Our target was an anti-sigma factor antagonist from Nitrospirota. Its site was a mostly helical surface, where hydrophobic side chains lay among polar and charged ones.

The target sequence: MAYTMEEFMNVTQEKRENVVVVHLAGRFDFGARKTFKDGLGEAMKEELPIVLNFGEVSFVDSSALGILVIAHQTLKSKKIPFSLVNPQPYVRQVLDLANVAKMIPIYQTIGEVPQMAVVSS

The starting design, an 87-residue minibinder: QSLLEEMEKAGDNFIDLLKNSKDGSEETFDKLEDALDDYQEAKEKVKEAAESSEEEGSESSEELAEAAEIFDQEFLASLIKELKKLN

The predicted pose of the binder on its target:
């Protein structure tokens, strides 16, 4: 019986014209690492900019910050643009404390993502 | 005590790897991932030890859990410090 799996993060993706949106839901902690890595790997196959939707992420800890650092380095090395959107207030405070926006741009909505605006115009 | 030291060493190792991860090599990313796994495994060991002591109702279980929280906060602080440099 896996009690911790009830709070397991759910990862889905949605291909838009110019980006892949990766929707995250639930707790982003170390238990979410494999699901996140697998979801990111699938999104990377599209070879488009990747947008992480944090709108349904309820919790982020130090392990999640480490995972985001690794994701940033991976996508940077492959020259894939990478951004975050729609973090809930508490999660945004954690991301701001860690200065994540210096590595990975953070926007309030997907419409604010530059890759959406530049390509669609 | 030795579990707490393992947790601290693993966290320091991740931070050190992060400080030196200037290239995008796959080997560097694998090392960072392994170091994060090590840190989490060490943290879980401390958590399990604290839970065992808590079942006995001892003061030492509360002290162990508090110390682990302090180390995790120190890891977070170190991570924040390095992220501010990486831009």
């Amino acid at each position: 019986m896996a009690y911790t799996m009830e709070e397991f993060m759910n990862v889905t993706q949605e291909k838009r014209e110019n980006v892949v949106v990766v929707h995250l839901a639930g707790r982003f902690d170390f238990g979410a690492r494999k699901t996140f890595k697998d979801g990111l790997g699938e999104a990377m196959k599209e070879e488009l900019p990747i947008v992480l939707n944090f709108g349904e992420v309820s919790f982020v800890d130090s392990s999640a910050l480490g995972i985001l650092v690794i994701a940033h380095q991976t996508l940077k090395s492959k020259k894939i643009p990478f951004s975050l959107v729609n973090p809930q207030p508490y999660v945004r405070q954690v991301l701001d404390l860690a200065n994540v926006a210096k590595m990975i741009p953070i926007y309030q909505t997907i419409g604010e993502v530059p890759q959406m605006a530049v390509v669609s115009s | 005590q030795s579990l707490l030291e393992e947790m601290e060493k693993a966290g320091d190792n991740f931070i050190d790897l992060l400080k030196n991860s200037k290239d995008g090599s796959e080997e560097t990313f694998d090392k960072l991932e392994d170091a994060l796994d090590d840190y989490q495994e060490a943290k879980e060991k401390v958590k399990e030890a604290a839970e065992s002591s808590e079942e006995e109702g001892s003061e030492s279980s509360e002290e162990l859990a508090e110390a682990a929280e302090i180390f995790d906060q120190e890891f977070l602080a170190s991570l924040i410090k390095e992220l501010k440099k990486l831009n």

The binder approached with three helices. From the first two, F14, L18, L32 and L36 covered a nonpolar stretch made up of target G66, I67, V69 and I70. Binder E33 formed salt bridges with target R33 and K37, and binder D37 also paired with that arginine. The third helix ran from target S62 toward target A98 and M103.

All the structures and binding outcomes here were computed, and none was measured. Each step mutated the template, meaning the best binder design so far, and was compared with it.

## Step 1: K84I

Given K84I, the variant was expected to surpass the starting template in binding the target. On helix 3, the lysine had rested against target N99. Isoleucine only grazed that residue, while binder N87 picked up a contact with target M103. The benefit may have come from how the binder's tail settled, or from removing a positive charge near target K102. K84I was carried forward.

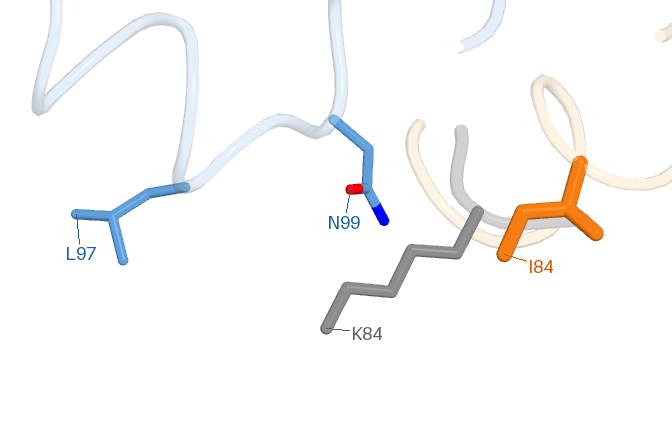
K84I, with the old side chain in gray, the new one in orange, and target L97 and N99 in blue. Dashes in these pictures mark polar contacts in a single prediction; a bond that most other predictions lack is treated as absent in the text.

## Step 2: L36M+D37I+L86I

Introduced into the template, L36M+D37I+L86I produced a predicted loss in binding. On helix 2, L36 had touched target G66, I67 and I70, whereas methionine reached only the glycine. Binder I37 lay against target F30 and R33 but could not replace the aspartate's salt bridge. On helix 3, position 86 lost its backbone hydrogen bond to target K76. Any of these losses could have mattered, and the template stayed.

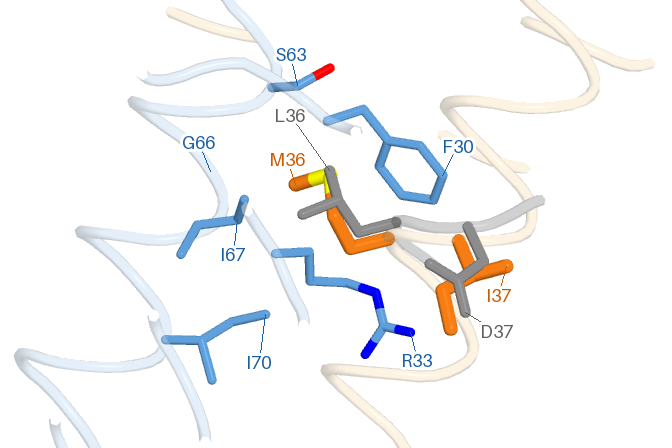
L36M+D37I beside target F30, R33, G66, I67 and I70.

## Step 3: F14W+D37L

F14W+D37L, when placed in the template, shifted modelled binding unfavorably. On helix 1, the larger tryptophan met target G66 instead of I70. Leucine at binder position 37 stayed against target F30 and R33, again without a salt bridge. That suggested the charge was worth more here than added hydrophobic surface, although neither replacement of D37 came alone. The pair was dropped.

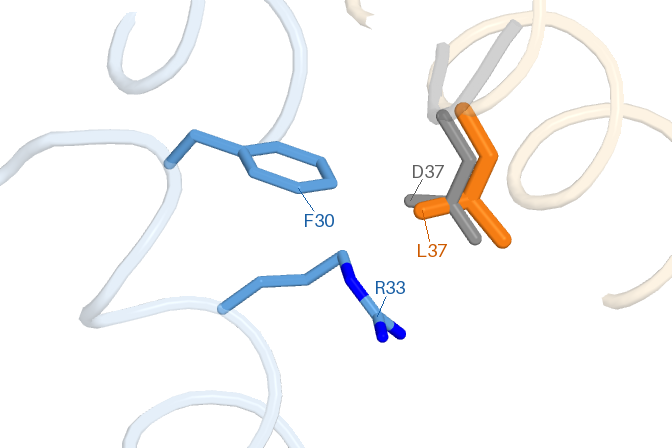
D37L with target F30 and R33.

## Step 4: N87Q

Let's talk about N87Q. It didn't change predicted binding. The binder's terminal asparagine had leaned on target K102 and M103. Glutamine, the same amide on a longer arm, merely brushed those two and target K76. The looser contact apparently cost little, and the template kept N87.

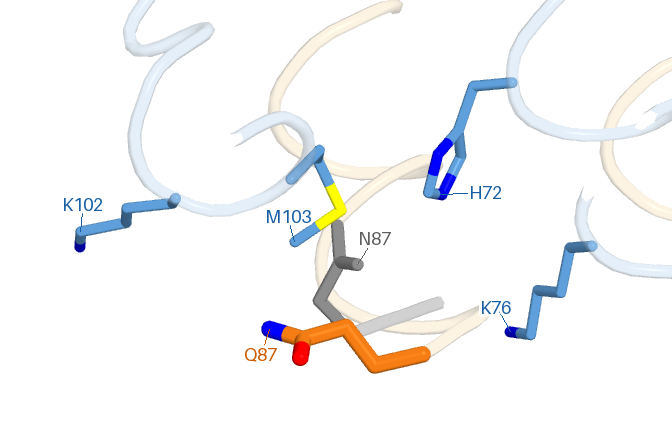
N87Q among target H72, K76, K102 and M103.

## Step 5: S21Y+Q40Y

Given S21Y+Q40Y, the variant was expected to fall short of the template. Binder S21, in a loop, had hydrogen-bonded to target Q73, and binder Q40, on helix 2, to target S63. The tyrosines touched the same partners without making either bond, and position 40 also stopped packing against target F30. Bulky rings seemed a poor trade for those polar contacts, and neither was kept.

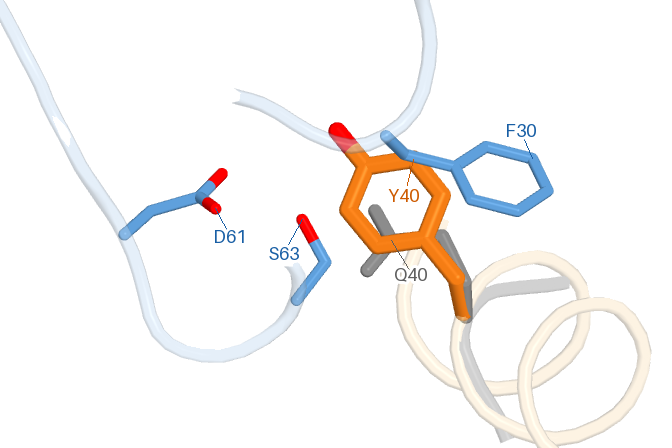
Q40Y near target F30, D61 and S63.

## Step 6: E26I+L36F+L79F

Introduced together, E26I+L36F+L79F lowered computed binding. Position 26, on helix 2, had no lasting contact either way. Binder F36 exchanged target I67 for S63, while F79, on helix 3, added target G66 to its contact with V69.

Elsewhere, binder N87 gained a hydrogen bond to target K76, but binder L18, S21 and L32 lost their respective contacts with target V69, Q73 and I70. Perhaps the two rings held their neighbors off the surface. The template was unchanged.

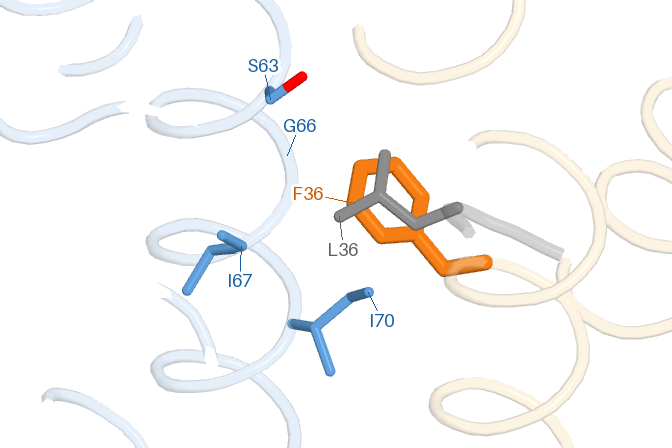
L36F against target S63, G66, I67 and I70.

## Step 7: L36F+L86F

L36F+L86F, when placed in the template, shifted predicted binding sharply for the worse. Binder L36 had covered target G66, I67 and I70, and binder L86 had made a backbone hydrogen bond to target K76. The variant could not be placed reliably on the target, so there were no new contacts to interpret. It was discarded, the third losing variant to replace L36.

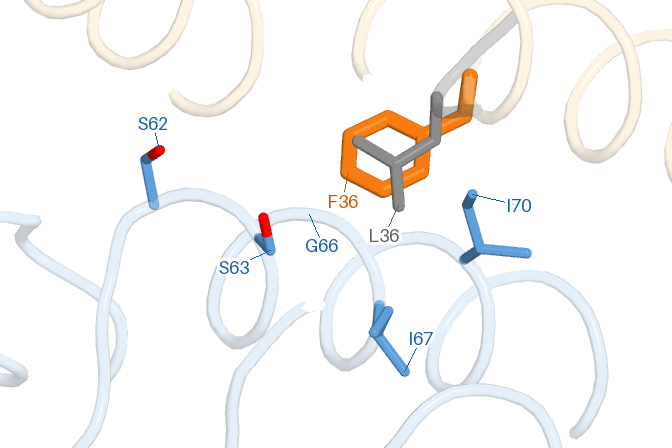
L36F with target S62, S63, G66, I67 and I70.

## Step 8: L76V+L83A

Let's turn to L76V+L83A. It helped predicted binding greatly. Both mutations shortened side chains on helix 3, yet V76 kept target L65 and added S62, while A83 still met target V69 and M103. Binder I80 and I84 now reached target M103, which binder N87 released, and the isoleucine at 84 also met target K102.

Smaller side chains plausibly let the helix seat more closely, bringing its other hydrophobic residues into play. Neither mutation could be credited separately, and both entered the template.

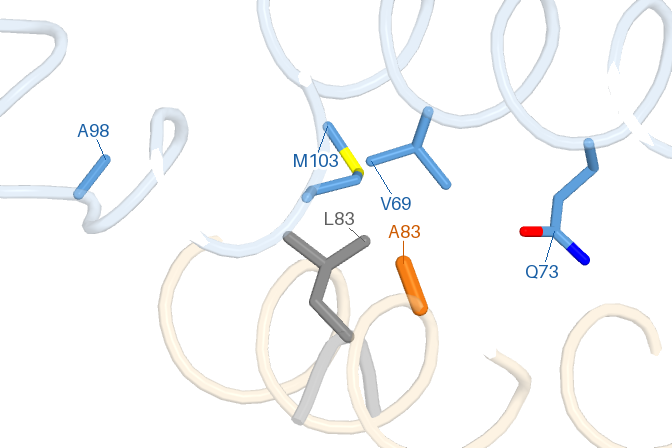
L83A facing target V69, Q73, A98 and M103.

## Step 9: G24K+Q40R+L79R

Given G24K+Q40R+L79R, the variant was expected to fall far short of the template. The binder's loop residue G24 had skimmed target S77, its Q40 had engaged target F30 and S63, and its L79 had rested on target V69. No dependable bound arrangement emerged afterward. Putting a charge against that valine was one plausible problem, and adding three positive charges near an already basic site was another. None was retained.

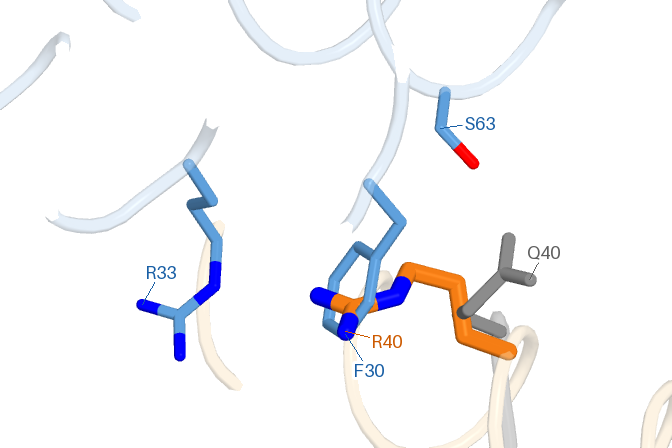
Q40R, with the variant overlaid on the earlier design's pose, beside target F30, R33 and S63.

## Step 10: S52K

Introduced into the template, S52K produced no net change in modelled binding. Neither serine nor lysine at this helix 2 position made sustained contact with the target, which probably explained the indifference. The template kept serine.

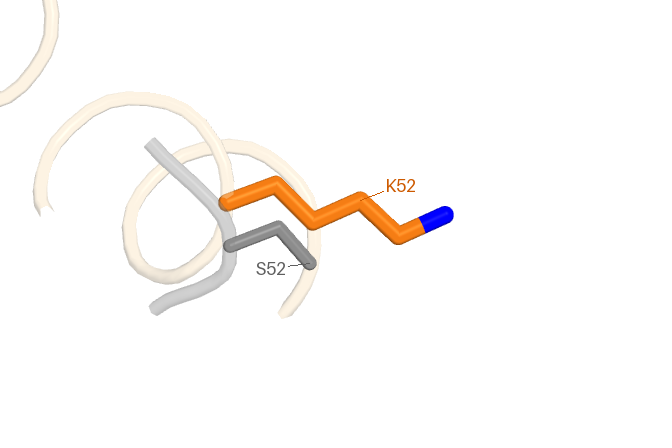
S52K, with no target residue close enough to be drawn.

## Step 11: K43Y+A83M+L86Q

K43Y+A83M+L86Q, once in the template, moved predicted binding downward. On helix 2, K43 had hydrogen-bonded to target S62, but tyrosine found no steady partner. Binder M83 kept target V69 and M103 and extended to Q73. Binder Q86 hydrogen-bonded to that same glutamine, giving up the backbone bond to target K76.

Although binder D37 and Q40 gained contacts, binder L18 and S21 both lost target Q73. The new side chains may have displaced that residue's existing partners. The set was left behind.

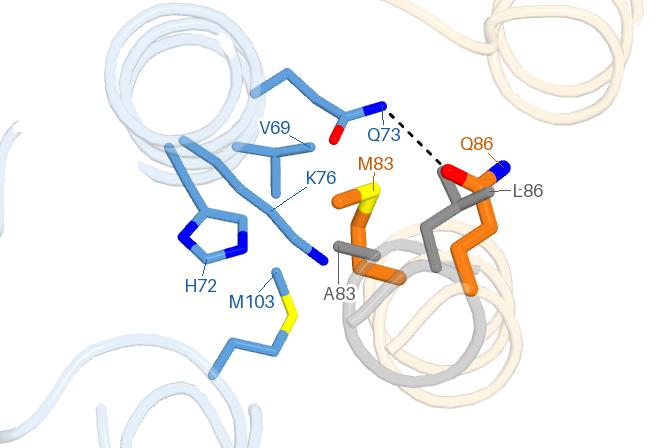
A83M+L86Q among target V69, H72, Q73, K76 and M103.

## Step 12: D30T+Q40T+L79K

Let's consider D30T+Q40T+L79K. It hurt predicted binding badly. Binder D30, on helix 2, had only glanced off target K37, whereas binder Q40 had engaged target F30 and S63, and binder L79 had covered target V69. The new complex was too uncertain to read. As in step 9, a charge at position 79 was a suspect, but position 40 had changed both times too. The template stood.

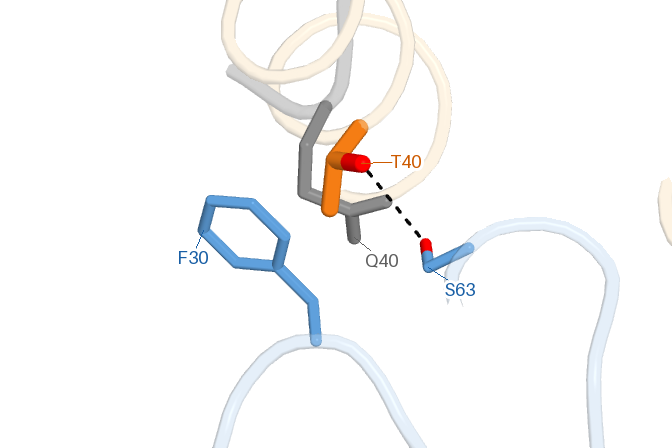
Q40T next to target F30 and S63.

## Step 13: Q40S+E41L+E69R

Given Q40S+E41L+E69R, the variant was expected to bind better than the template. Serine preserved both of the glutamine's interactions, packing with target F30 and hydrogen-bonding to target S63. Next door on helix 2, E41 had lacked a stable contact, but leucine reached the ring of target F30, a natural partner for a hydrocarbon side chain.

Position 69, on helix 3, had no regular partner before or after, and binder L86 gained packing with target Q73. Fuller coverage of the phenylalanine was an appealing explanation, though these mutations were not separated. All three were carried forward.

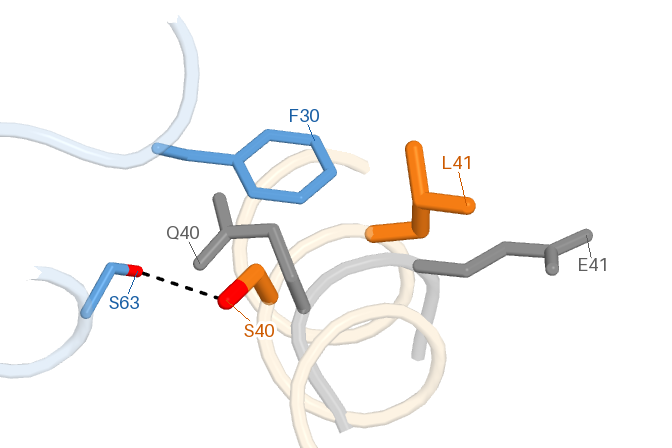
Q40S+E41L alongside target F30 and S63.

## Step 14: L41N+D72V

Introduced into the new template, L41N+D72V produced no net change in computed binding. Binder N41 made only faint contact with target F30, and V72, on helix 3, lost the aspartate's hydrogen bond to target S62. However, binder Y39 bonded to that serine, while binder K43 left it for a salt bridge with target D61.

Those rearrangements may have offset the losses, and they cautioned against giving L41 all the credit for the previous step. The pair was not adopted.

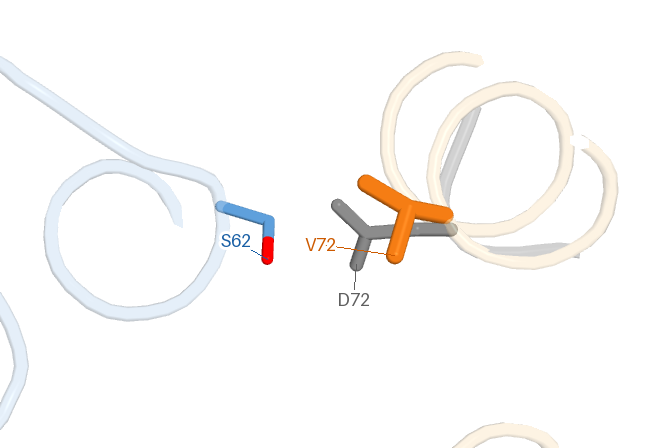
D72V beside target S62.

## Step 15: N13R+S60A+N87Q

N13R+S60A+N87Q, when placed in the template, left predicted binding about where it was. Positions 13 and 60, on helices 1 and 3, made no persistent target contact in either form. Binder N87, which by now hydrogen-bonded to target H72, gave way to a glutamine bonded to the backbone of target K102 and M103. It looked like an even exchange, and the template remained.

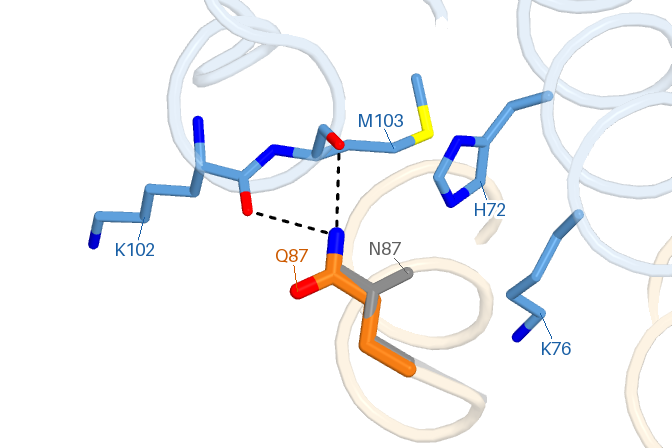
N87Q near target H72, K76, K102 and M103.

## Step 16: F14I+L79A

Let's talk about F14I+L79A. It hurt modelled binding severely. Binder F14 had lain against target I70, a contact isoleucine did not hold. Binder L79 had spanned target L65 and V69, while alanine scarcely reached the valine.

Binder L86 also lost its backbone bond to target K76, and new contacts from binder I80, A83 and N87 did not compensate. Shortening these two side chains probably uncovered the central hydrophobic patch. Both mutations were rejected.

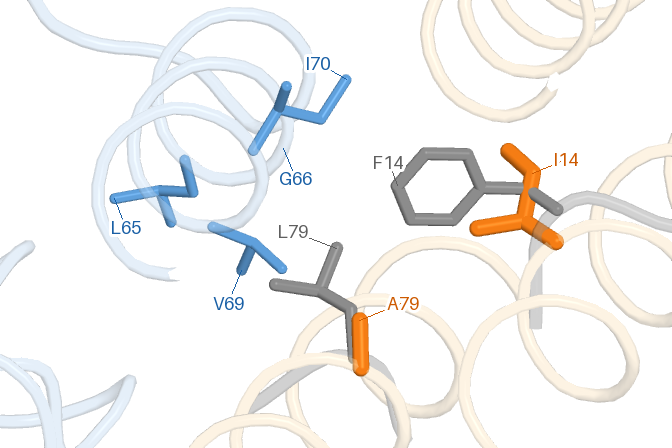
F14I+L79A opposite target L65, G66, V69 and I70.

## Step 17: N87Q

Given N87Q alone, the variant was expected to roughly equal the template in binding. The terminal residue traded its hydrogen bond with target H72 for one with the backbone of target K102. As in steps 4 and 15, either amide seemed acceptable, and asparagine stayed.

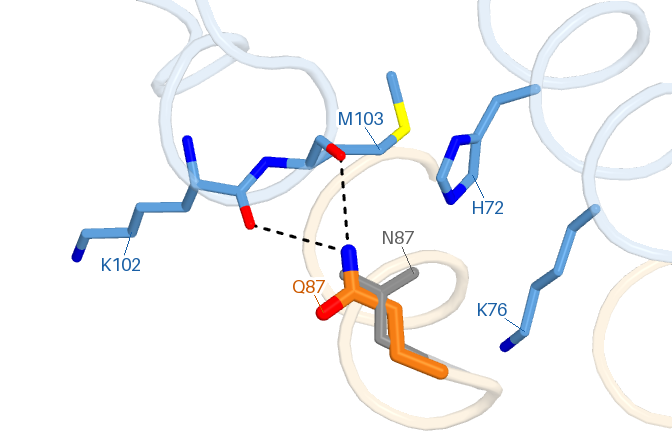
N87Q with target H72, K76, K102 and M103.

## The resulting design

The best design overall was the template from step 13, carrying Q40S+E41L+E69R+L76V+L83A+K84I. It was predicted to bind far better than the starting design, and its interface was modelled with confidence.

Its sequence: QSLLEEMEKAGDNFIDLLKNSKDGSEETFDKLEDALDDYSLAKEKVKEAAESSEEEGSESSEELAEAARIFDQEFVASLIKEAIKLN

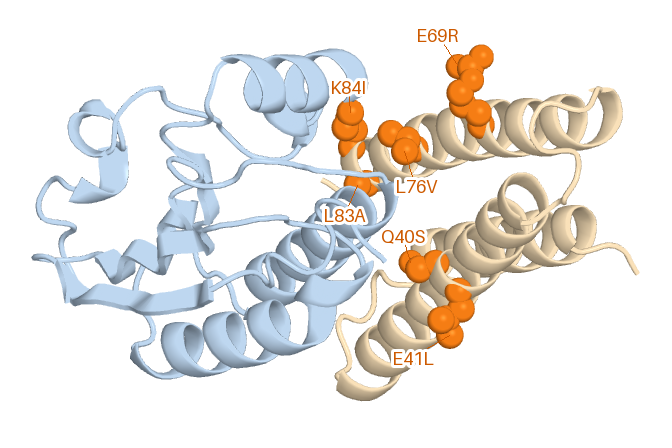
The whole final complex, with the target in pale blue, the binder in pale orange, and side chains that differ from the start as orange spheres.

So what did this target want? The predictions favored hydrophobic coverage of target L65, G66, I67, V69 and I70, supplied by binder F14 and leucines 18, 32, 36 and 79. Along helix 3, they favored compact residues at 76 and 83, tested as a pair, with isoleucines at 80 and 84 reaching target M103. Binder F29, never varied, covered target Q73, T74 and S77.

Around that center, the favored design paired binder E33 and D37 with target K37 and R33, respectively. It also offered target S63 a hydrogen bond from binder S40, and target F30 a leucine at 41. Binder positions 41 and 72 tolerated a joint change, and 52 and 87 tolerated single ones.

The predictions disfavored variants that put methionine or phenylalanine at binder position 36, removed the acid at 37, replaced F14 or L86, enlarged position 40, or made position 79 charged, aromatic or tiny. Each of those changes came with others, so the individual warnings were inferences. Taken together, they favored hydrophobic side chains sized to each spot, with the surrounding salt bridges and hydrogen bonds preserved.